Designing a nanobody against a pyridoxamine 5'-phosphate oxidase family protein

The starting design is a 113-residue nanobody that sits across helices and strands of its target, a pyridoxamine 5'-phosphate oxidase family protein from Pseudonocardiaceae. Every structure and every change in binding here comes from computation, not from measurement.

Target sequence: MSETAVSALARTTLAAHQSLYLATAGASGPWVNGVFFAEADLFTLVLVLEQRGRTLAAIRENPVASVIVSTGSPADPFLQASVRVEILDGDEAQAARDLLVAKVPYATPFLDTPIETVRLHVDSWRVTDIPNGMLPGRELAAV

Starting nanobody: QVQLVESGGGLVQPGRSLRLSCAASGYDFSGSAMAWYRQAPGKQRELVASISSSGYTYYADSVKGRFTISRDNGKNTVYLQMNSLKPEDTAVYYCNVGAGKYWGQGTQVTVSS

Structure prediction before any mutation:
């Protein structure tokens, strides 16, 4: 599968999902959370986290996390990455929240609760598609 | 060296149309969310319309039915077709790429008799 085909598969996989699983590694050990998200671009995701939640607490201790975008079945394409988490404020945070609710309208009530807005930076996706012979996964680098 | 070049603003009479364009370079436009925001004097910047990389669109209630956002990935360009313009549409219109990552310099739209 060509680089262009791998990139297209990653884009369609992101577009097909409204949530991801975000794994964090703070002082209390590993923790994983299901979180609504939107893709700002192929290598940039945006989402909101509860201000007093365990996920955000872990991120404040260690801004490196991991994500998987998957149906939960290896029979479907899935994406994995290590990410760096950036906590946003101001106009950037508002633009991220605007994109999130445009993709996931039912996230709107959560925006009226105590949340922080974050951006996930992806340097490289690992793209896996077992039925089409993409195993081990192919790396898709941002640059 | 991401560049956003906006065009198409101007002065028009109420009821007329304008088409804004924003050409992007130095960025993977096909994989990016794009949006138009506007800011009138003394007001907060507000989302007007957005379009996802997959083509899903969103419109503010104040412009639904009058404005249409579209993208041409072959030209790395996002458009805002603004029909039935009203004086309250007067604002500086900003192109936004990547949900706040990159902003254009803005283009003035003035609707007045």
């Amino acid at each position: 599968m060509s680089e262009t085909a791998v990139s297209a598969l990653a884009r369609t996989t992101l577009a097909a999902h409204q949530s991801l699983y975000l794994a964090t590694a703070g002082a209390s050990g590993p923790w994983v959370n299901g979180v609504f998200f939107a893709e700002a671009d192929l290598f940039t995701l945006v989402l909101v986290l509860e201000q007093r939640g365990r996920t955000l607490a872990a991120i404040r201790e260690n801004p490196v996390a991991s994500v998987i975008v998957s149906t939960g079945s290896p029979a479907d394409p899935f994406l994995q990455a290590s990410v760096r988490v950036e906590i946003l404020d101001g106009d950037e945070a508002q633009a991220a929240r605007d994109l999130l609710v445009a993709k996931v309208p039912y996230a709107t009530p959560f925006l009226d609760t105590p949340i922080e807005t974050v951006r996930l930076h992806v340097d490289s996706w690992r793209v896996t598609d077992i039925p089409n012979g993409m195993l081990p996964g192919r790396e898709l680098a941002a640059v | 060296q991401v560049q956003l070049v906006e065009s198409g603003g101007g002065l028009v009479q109420p009821g007329r149309s304008l088409r804004l364009s924003c050409a992007a370079s130095g960025y993977d436009f096909s994989g990016s969310a794009m949006a138009w925001y506007r800011q009138a004097p003394g007001k907060q910047r507000e989302l007007v319309a957005s379009i996802s990389s997959s083509g899903y669109t969103y419109y503010a209630d104040s412009v639904k039915g009058r404005f249409t956002i579209s993208r041409d990935n072959g030209k790395n360009t996002v458009y805002l077709q603004m029909n039935s313009l009203k004086p309250e549409d007067t604002a500086v219109y900003y192109c936004n790429v990547g949900a706040g990552k990159y902003w254009g310099q803005g283009t003035q739209v003035t609707v007045s008799s």

Residues are numbered sequentially along each chain, not by an antibody scheme. In the binder's first loop, CDR1, Gly31 and Ala33 form backbone-to-backbone hydrogen bonds with target Leu42 and Ala40, respectively. Binder Tyr27 and the CDR3 residue Lys101 both engage target Asp41. Along a target helix, the binder's framework residues Tyr37 and Leu47, with Tyr58 of CDR2 and Ala99 of CDR3, cover target Ala95, Asp98, Leu99 and Ala102. Each trial makes swaps in the parent, the best binder so far.

Is it true that Tyr58Arg + Ala99Tyr would leave binding unaffected? Binder Tyr58 rests on target Ala102, while binder Ala99 lies against target Leu99 and hydrogen-bonds through its backbone to target Arg119. No, predicted binding drops sharply, and the nanobody has no reliable placement. A tyrosine ring may be too large for the alanine's space, though the swaps are not tested separately.

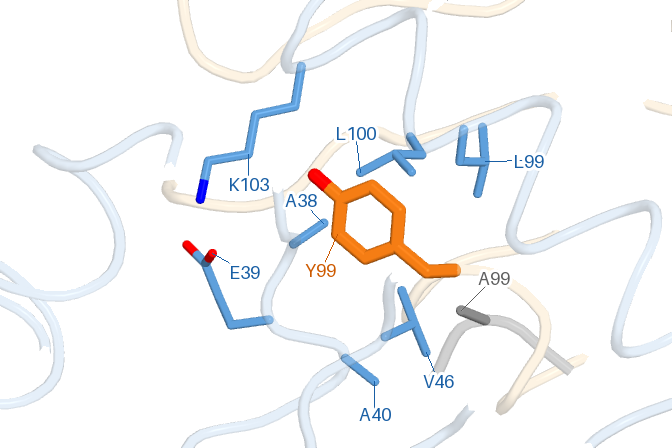
Ala99Tyr is shown with the old side chain gray, the new one orange, and target residues, including Ala40, Val46 and Leu99, blue. In every panel, a dashed line is a polar contact in that particular model; the description keeps to bonds found in a majority of the models.

Following Ser32His + Tyr58Arg, how does the binder compare with the parent? Ser32 in CDR1 only grazes target Ala40 and Asp41, and Tyr58 covers target Ala102. It is predicted to bind far worse, with no dependable docking. Arg58 is common to this trial and the previous one, but either swap could be responsible.

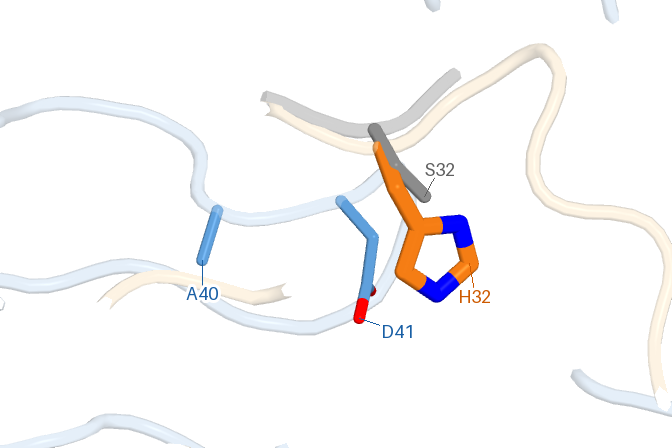
Ser32His is shown beside target Ala40 and Asp41.

How would you describe the impact of Ser32Asn alone, replacing that same serine next to target Ala40 and Asp41? Strongly negative, by prediction, and again no clear bound arrangement emerges. Ser32 lies between two residues that bond to the target's backbone, so even a modestly larger side chain may disturb that close fit. A residue with little contact can still be hard to replace.

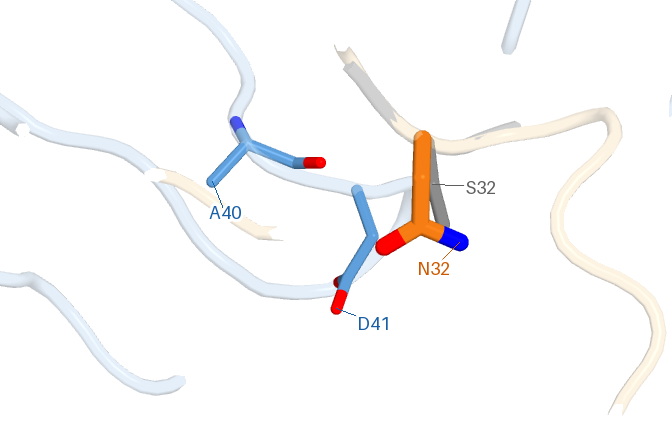
Ser32Asn is shown with target Ala40 and Asp41.

Would Ser50Asn + Ser54Arg leave binding as it is? These CDR2 serines lightly brush target Ala102 and Ala15, respectively. No, binding is expected to drop. Asn50 skims target Asp98, Leu99 and Ala102, and Arg54 settles against target Ala15. Neither finds a hydrogen-bond or charge partner, so these polar groups may give up water for little return.

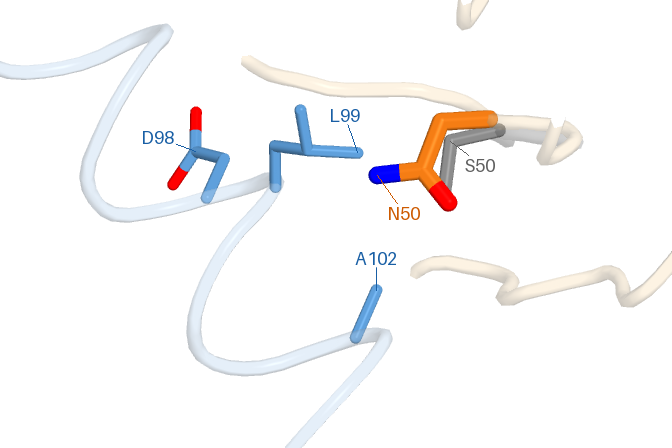
Ser50Asn is shown near target Asp98, Leu99 and Ala102.

After Tyr27Ala + Ser53Arg, how does the binder stand against the parent? Tyr27 lies against target Asp41 and hydrogen-bonds to it, whereas Ser53 in CDR2 has no lasting contact. Modelled binding is far worse, and the complex is too uncertain to read. The long arginine may fit poorly, but its effect cannot be separated from the loss of the tyrosine.

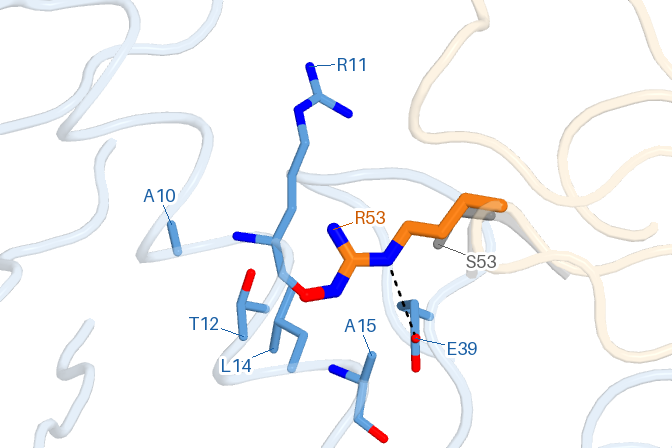
Ser53Arg is shown near target Arg11, Leu14, Ala15 and Glu39.

What is the impact of Gly98Asn, at a CDR3 glycine that scarcely meets target Ala40 and Arg119? Most likely negligible, according to the prediction, and the parent stays. Asn98 presses on target Ala40 and hydrogen-bonds to target Asp41, but binder Lys101 loses its salt bridge to that aspartate and its hydrogen bond to target Thr44. The gains and losses appear to cancel.

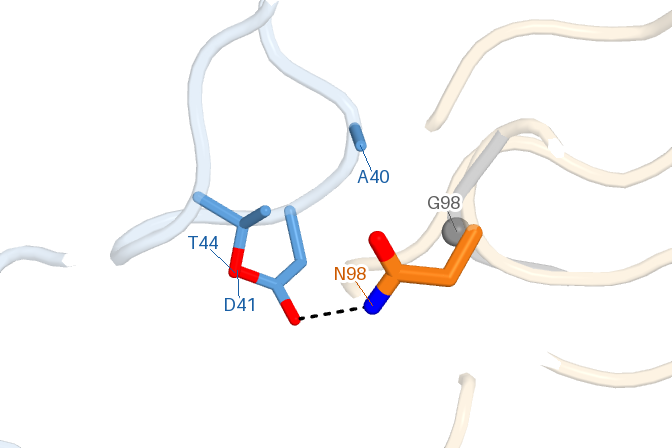
Gly98Asn is shown with target Ala40, Asp41 and Thr44.

Is binding unaffected by Gly31Gln + Gly100Asn? Gly31 bonds to the backbone of target Leu42, and Gly100 in CDR3 sits just within reach of target Glu92, Ala95 and Arg119. No, computed binding falls. Gln31 keeps the backbone bond and adds packing against Leu42, while Asn100 makes only faint contact. Binder Lys101 leaves target Asp41 and Thr44 for Glu92, and binder Ala99 replaces Tyr37 against target Ala95. This suggests a shift in CDR3 that costs more than the added packing returns.

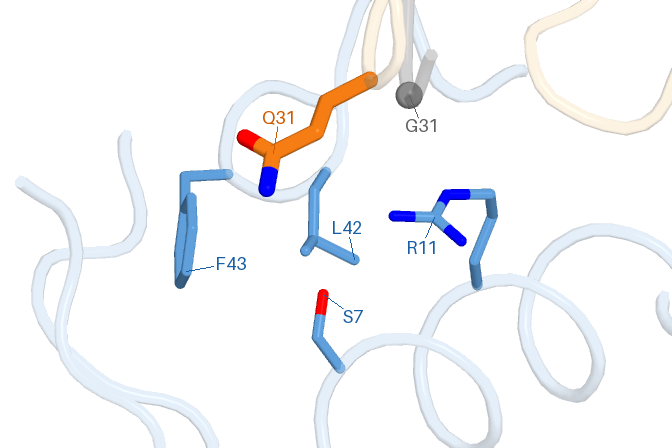
Gly31Gln is shown among target Ser7, Arg11, Leu42 and Phe43.

Following Gly31Asp + Ser53His, how does the binder compare with the parent? Gly31 offers only its backbone bond to target Leu42, and Ser53 has no regular partner. It is predicted to bind better, and it becomes the parent. Asp31 keeps the backbone bond, leans on Leu42 and forms a salt bridge with target Arg11. His53 lies against target Arg11 and Glu39 and hydrogen-bonds to the glutamate. Together they plausibly complement this charged patch well enough to outweigh the lost hydrogen bond between binder Tyr27 and target Asp41.

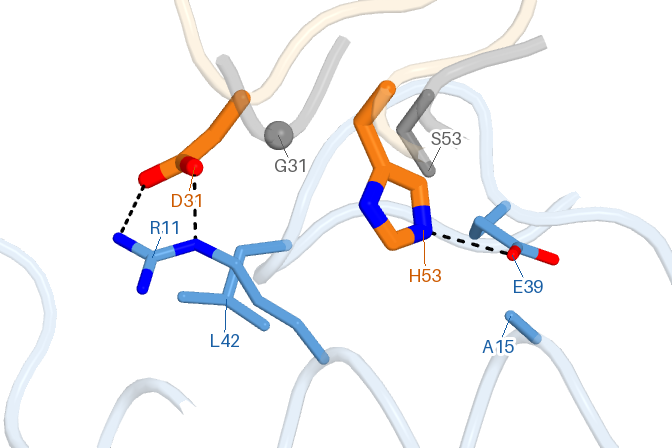
Gly31Asp + Ser53His is shown with target Arg11, Ala15, Glu39 and Leu42.

How would you describe the impact of Asp31Ile + His53Ser, which replaces the residues now engaging target Arg11, Glu39 and Leu42? Negative, the prediction says. Ile31 retains the backbone bond and contacts target Asp41 and Leu42, but it cannot form a salt bridge, and Ser53 hardly reaches the charged patch. Binder Tyr27 regains its hydrogen bond, while binder Ala33 loses its packing against target Ala40. Hydrophobic contact seems a poor substitute for the matched polar interactions.

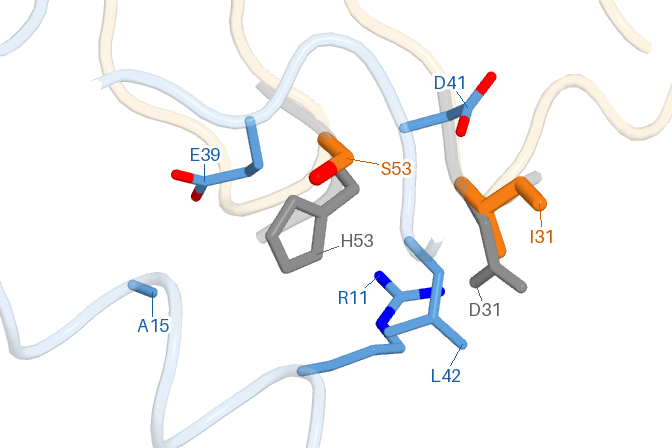
Asp31Ile + His53Ser is shown with target Arg11, Glu39, Asp41 and Leu42.

Is it true that Asp31Trp + Asn96Arg would leave binding unchanged? Asp31 holds target Arg11 and Leu42, and Asn96 in CDR3 just brushes target Ala95. No, predicted binding falls steeply, leaving no trustworthy pose. Tryptophan removes the negative charge facing Arg11, and both swaps add bulk that the interface may be unable to accommodate.

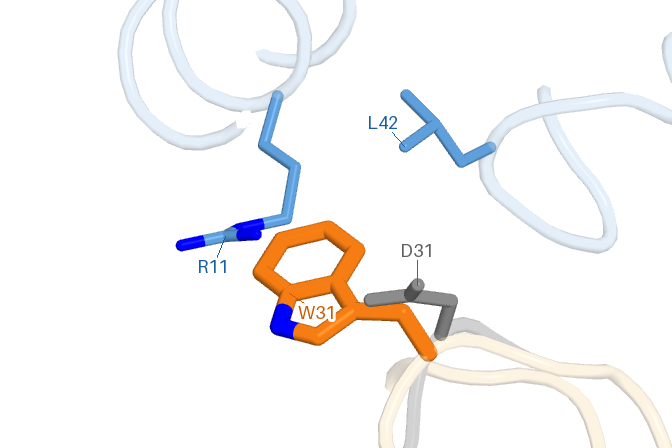
Asp31Trp is shown beside target Arg11 and Leu42.

With Ala33Gly + Gly98Ser, how does the binder fare against the parent? Ala33 bonds to the backbone of target Ala40 and nestles against target Ala40 and Leu99, while Gly98 grazes target Ala40 and Arg119. It is expected to bind far worse. Gly33 keeps the backbone bond but loses the packing. Ser98 touches Ala40 and hydrogen-bonds to target Asp41, much as asparagine does with little net effect in an earlier parent. Suspicion therefore falls on the missing methyl group and looser backbone at position 33, though that swap is not isolated.

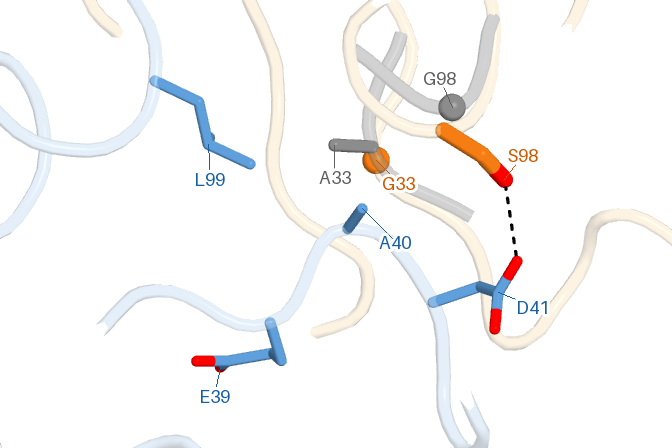
Ala33Gly + Gly98Ser is shown with target Glu39, Ala40, Asp41 and Leu99.

What impact does Tyr56Ile have, at a CDR2 tyrosine in marginal contact with target Ala102? Positive, by prediction, and the swap is carried forward. Ile56 makes no consistent contact with the target, so the contacts do not explain the gain.

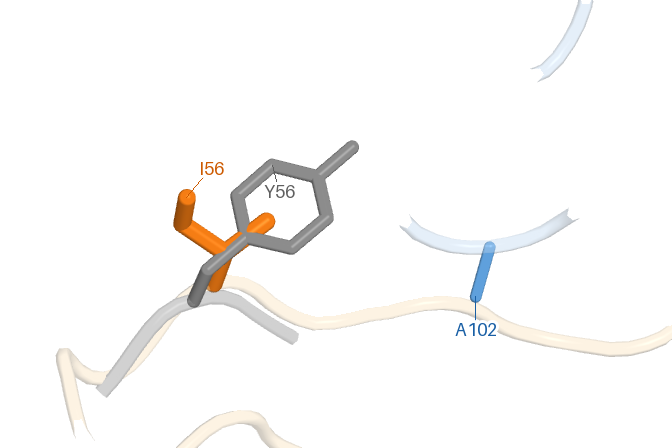
Tyr56Ile is shown with target Ala102.

Would Tyr27Ala + Tyr58Asn leave binding unaffected? In this parent Tyr27 no longer touches the target steadily, while Tyr58 still rests on target Ala102. No, computed binding rises, and this design becomes the parent. Ala27 has no steady contact either, and Asn58 stays against Ala102. Elsewhere, the backbone of binder Ala99 regains its hydrogen bond to target Arg119, and framework Trp103 meets target Ala95. Shedding the two rings may let the nanobody seat itself better, though neither swap can be credited alone.

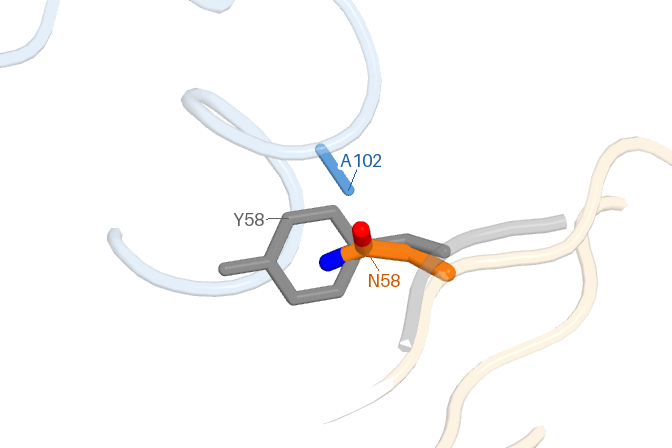
Tyr58Asn is shown beside target Ala102.

Following Ser32Met + Gly100Met, how does the binder compare with the parent? Ser32 lightly touches target Ala40 and Asp41, as Gly100 does target Glu92, Ala95 and Arg119. It is predicted to bind far worse and cannot be placed with confidence. Crowding at position 32 would agree with the histidine and asparagine results, and losing the flexible glycine may add strain in CDR3.

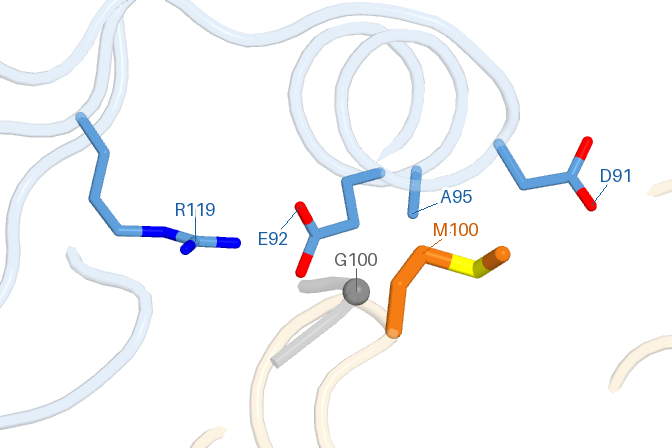
Gly100Met is shown near target Asp91, Glu92, Ala95 and Arg119.

How would you describe the impact of Asp31Met + Gly100Ile? Asp31 lies against target Leu42 and pairs with target Arg11, while Gly100 skirts target Glu92, Ala95 and Arg119. The modelled effect is strongly negative. Met31 contacts target Arg11, Leu14 and Leu42 without a salt bridge, and Ile100 only grazes Arg119. Binder Tyr37 and Trp103 come off target Ala95 as binder Ala99 moves onto it, and binder Lys101 meets target Glu92. A similar shift accompanies Gly100Asn, hinting that a side chain here changes how the binder meets the helix.

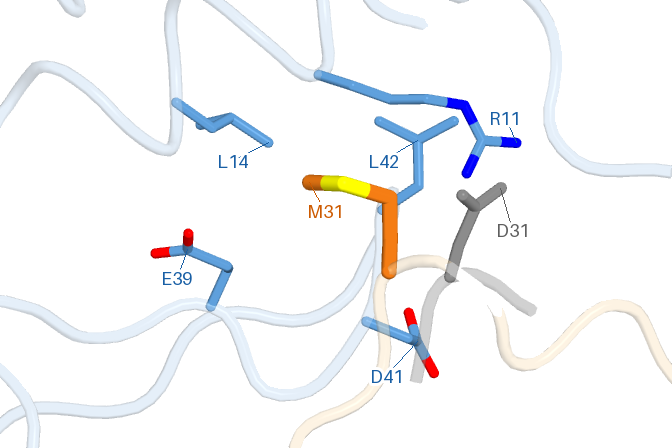
Asp31Met is shown with target residues including Arg11, Leu14 and Leu42.

Is it true that Asp31His + Gly98Lys would make no difference? Asp31 supplies the salt bridge to target Arg11 and touches target Leu42, and Gly98 has only glancing contact with target Ala40 and Arg119. No, predicted binding drops a long way. His31 keeps only packing against Arg11. Lys98 reaches target Thr44 and forms a salt bridge with target Asp41, but binder Lys101 ends up near the likewise positive target Arg119. The new charge pair apparently cannot repay the lost one and the added repulsion.

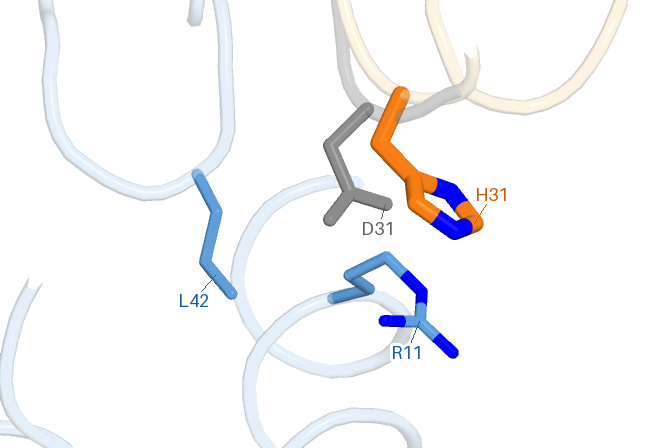
Asp31His is shown beside target Arg11 and Leu42.

After Asn58Gly + Ala99Leu, how does the binder compare with the parent? Asn58 rests on target Ala102, and binder Ala99 fits against target Leu99 with its backbone bonded to target Arg119. It is expected to bind far worse, and no convincing complex forms. Like tyrosine, leucine may overfill position 99, although both are tried alongside a swap at position 58.

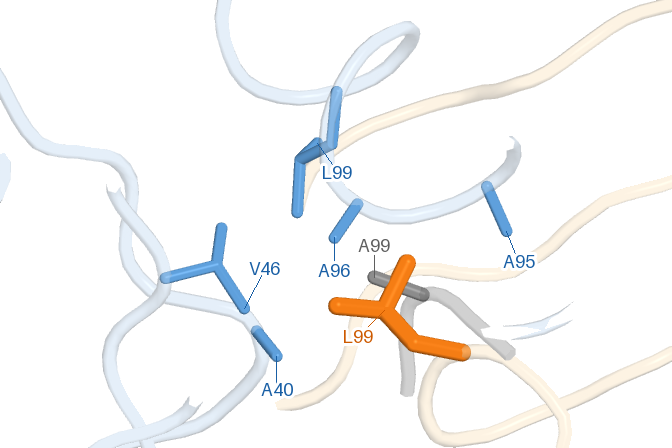
Ala99Leu is shown among target Ala40, Val46, Ala95, Ala96 and Leu99.

The best design overall carries Tyr27Ala + Gly31Asp + Ser53His + Tyr56Ile + Tyr58Asn. It is predicted to bind far better than the start, with a confidently modelled interface.

Final nanobody: QVQLVESGGGLVQPGRSLRLSCAASGADFSDSAMAWYRQAPGKQRELVASISHSGITNYADSVKGRFTISRDNGKNTVYLQMNSLKPEDTAVYYCNVGAGKYWGQGTQVTVSS

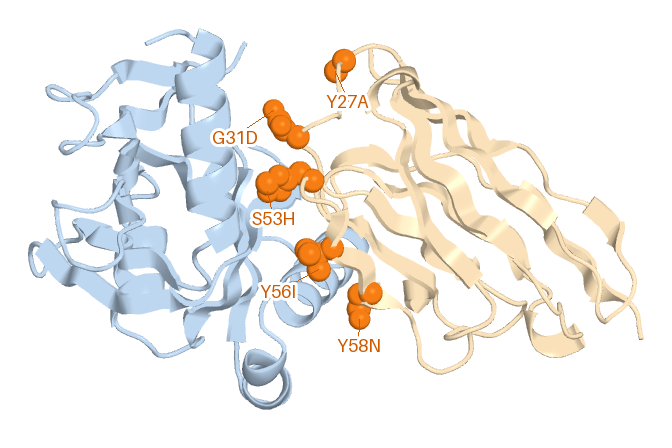
The whole final complex is shown with the target pale blue, the binder pale orange, and the side chains that differ from the start as orange spheres.

What does this target want from a binder? The predictions favor polar partners for its charged patch, gained here as a pair: binder Asp31 for target Arg11, and binder His53 for target Glu39. They favor alanine at binder positions 33 and 99, where small side chains meet target Leu99 and the backbones bond to target Ala40 and Arg119. Along the helix, the favored design keeps its framework contacts, none of them tested by a swap: Tyr37 and Trp103 on target Ala95, Tyr37 and Leu47 on target Asp98, and Arg45 in a salt bridge with target Asp91.

The predictions also favor keeping binder Ser32 and probably Gly100, while the tyrosines at 27, 56 and 58 can give way to alanine, isoleucine and asparagine. They show no net benefit in reaching for target Asp41 from binder position 98. Mostly on the evidence of paired swaps, they argue against trading the charge at 31 for hydrophobic bulk, removing the methyl group at 33, or enlarging the small residues at 32, 99 and 100.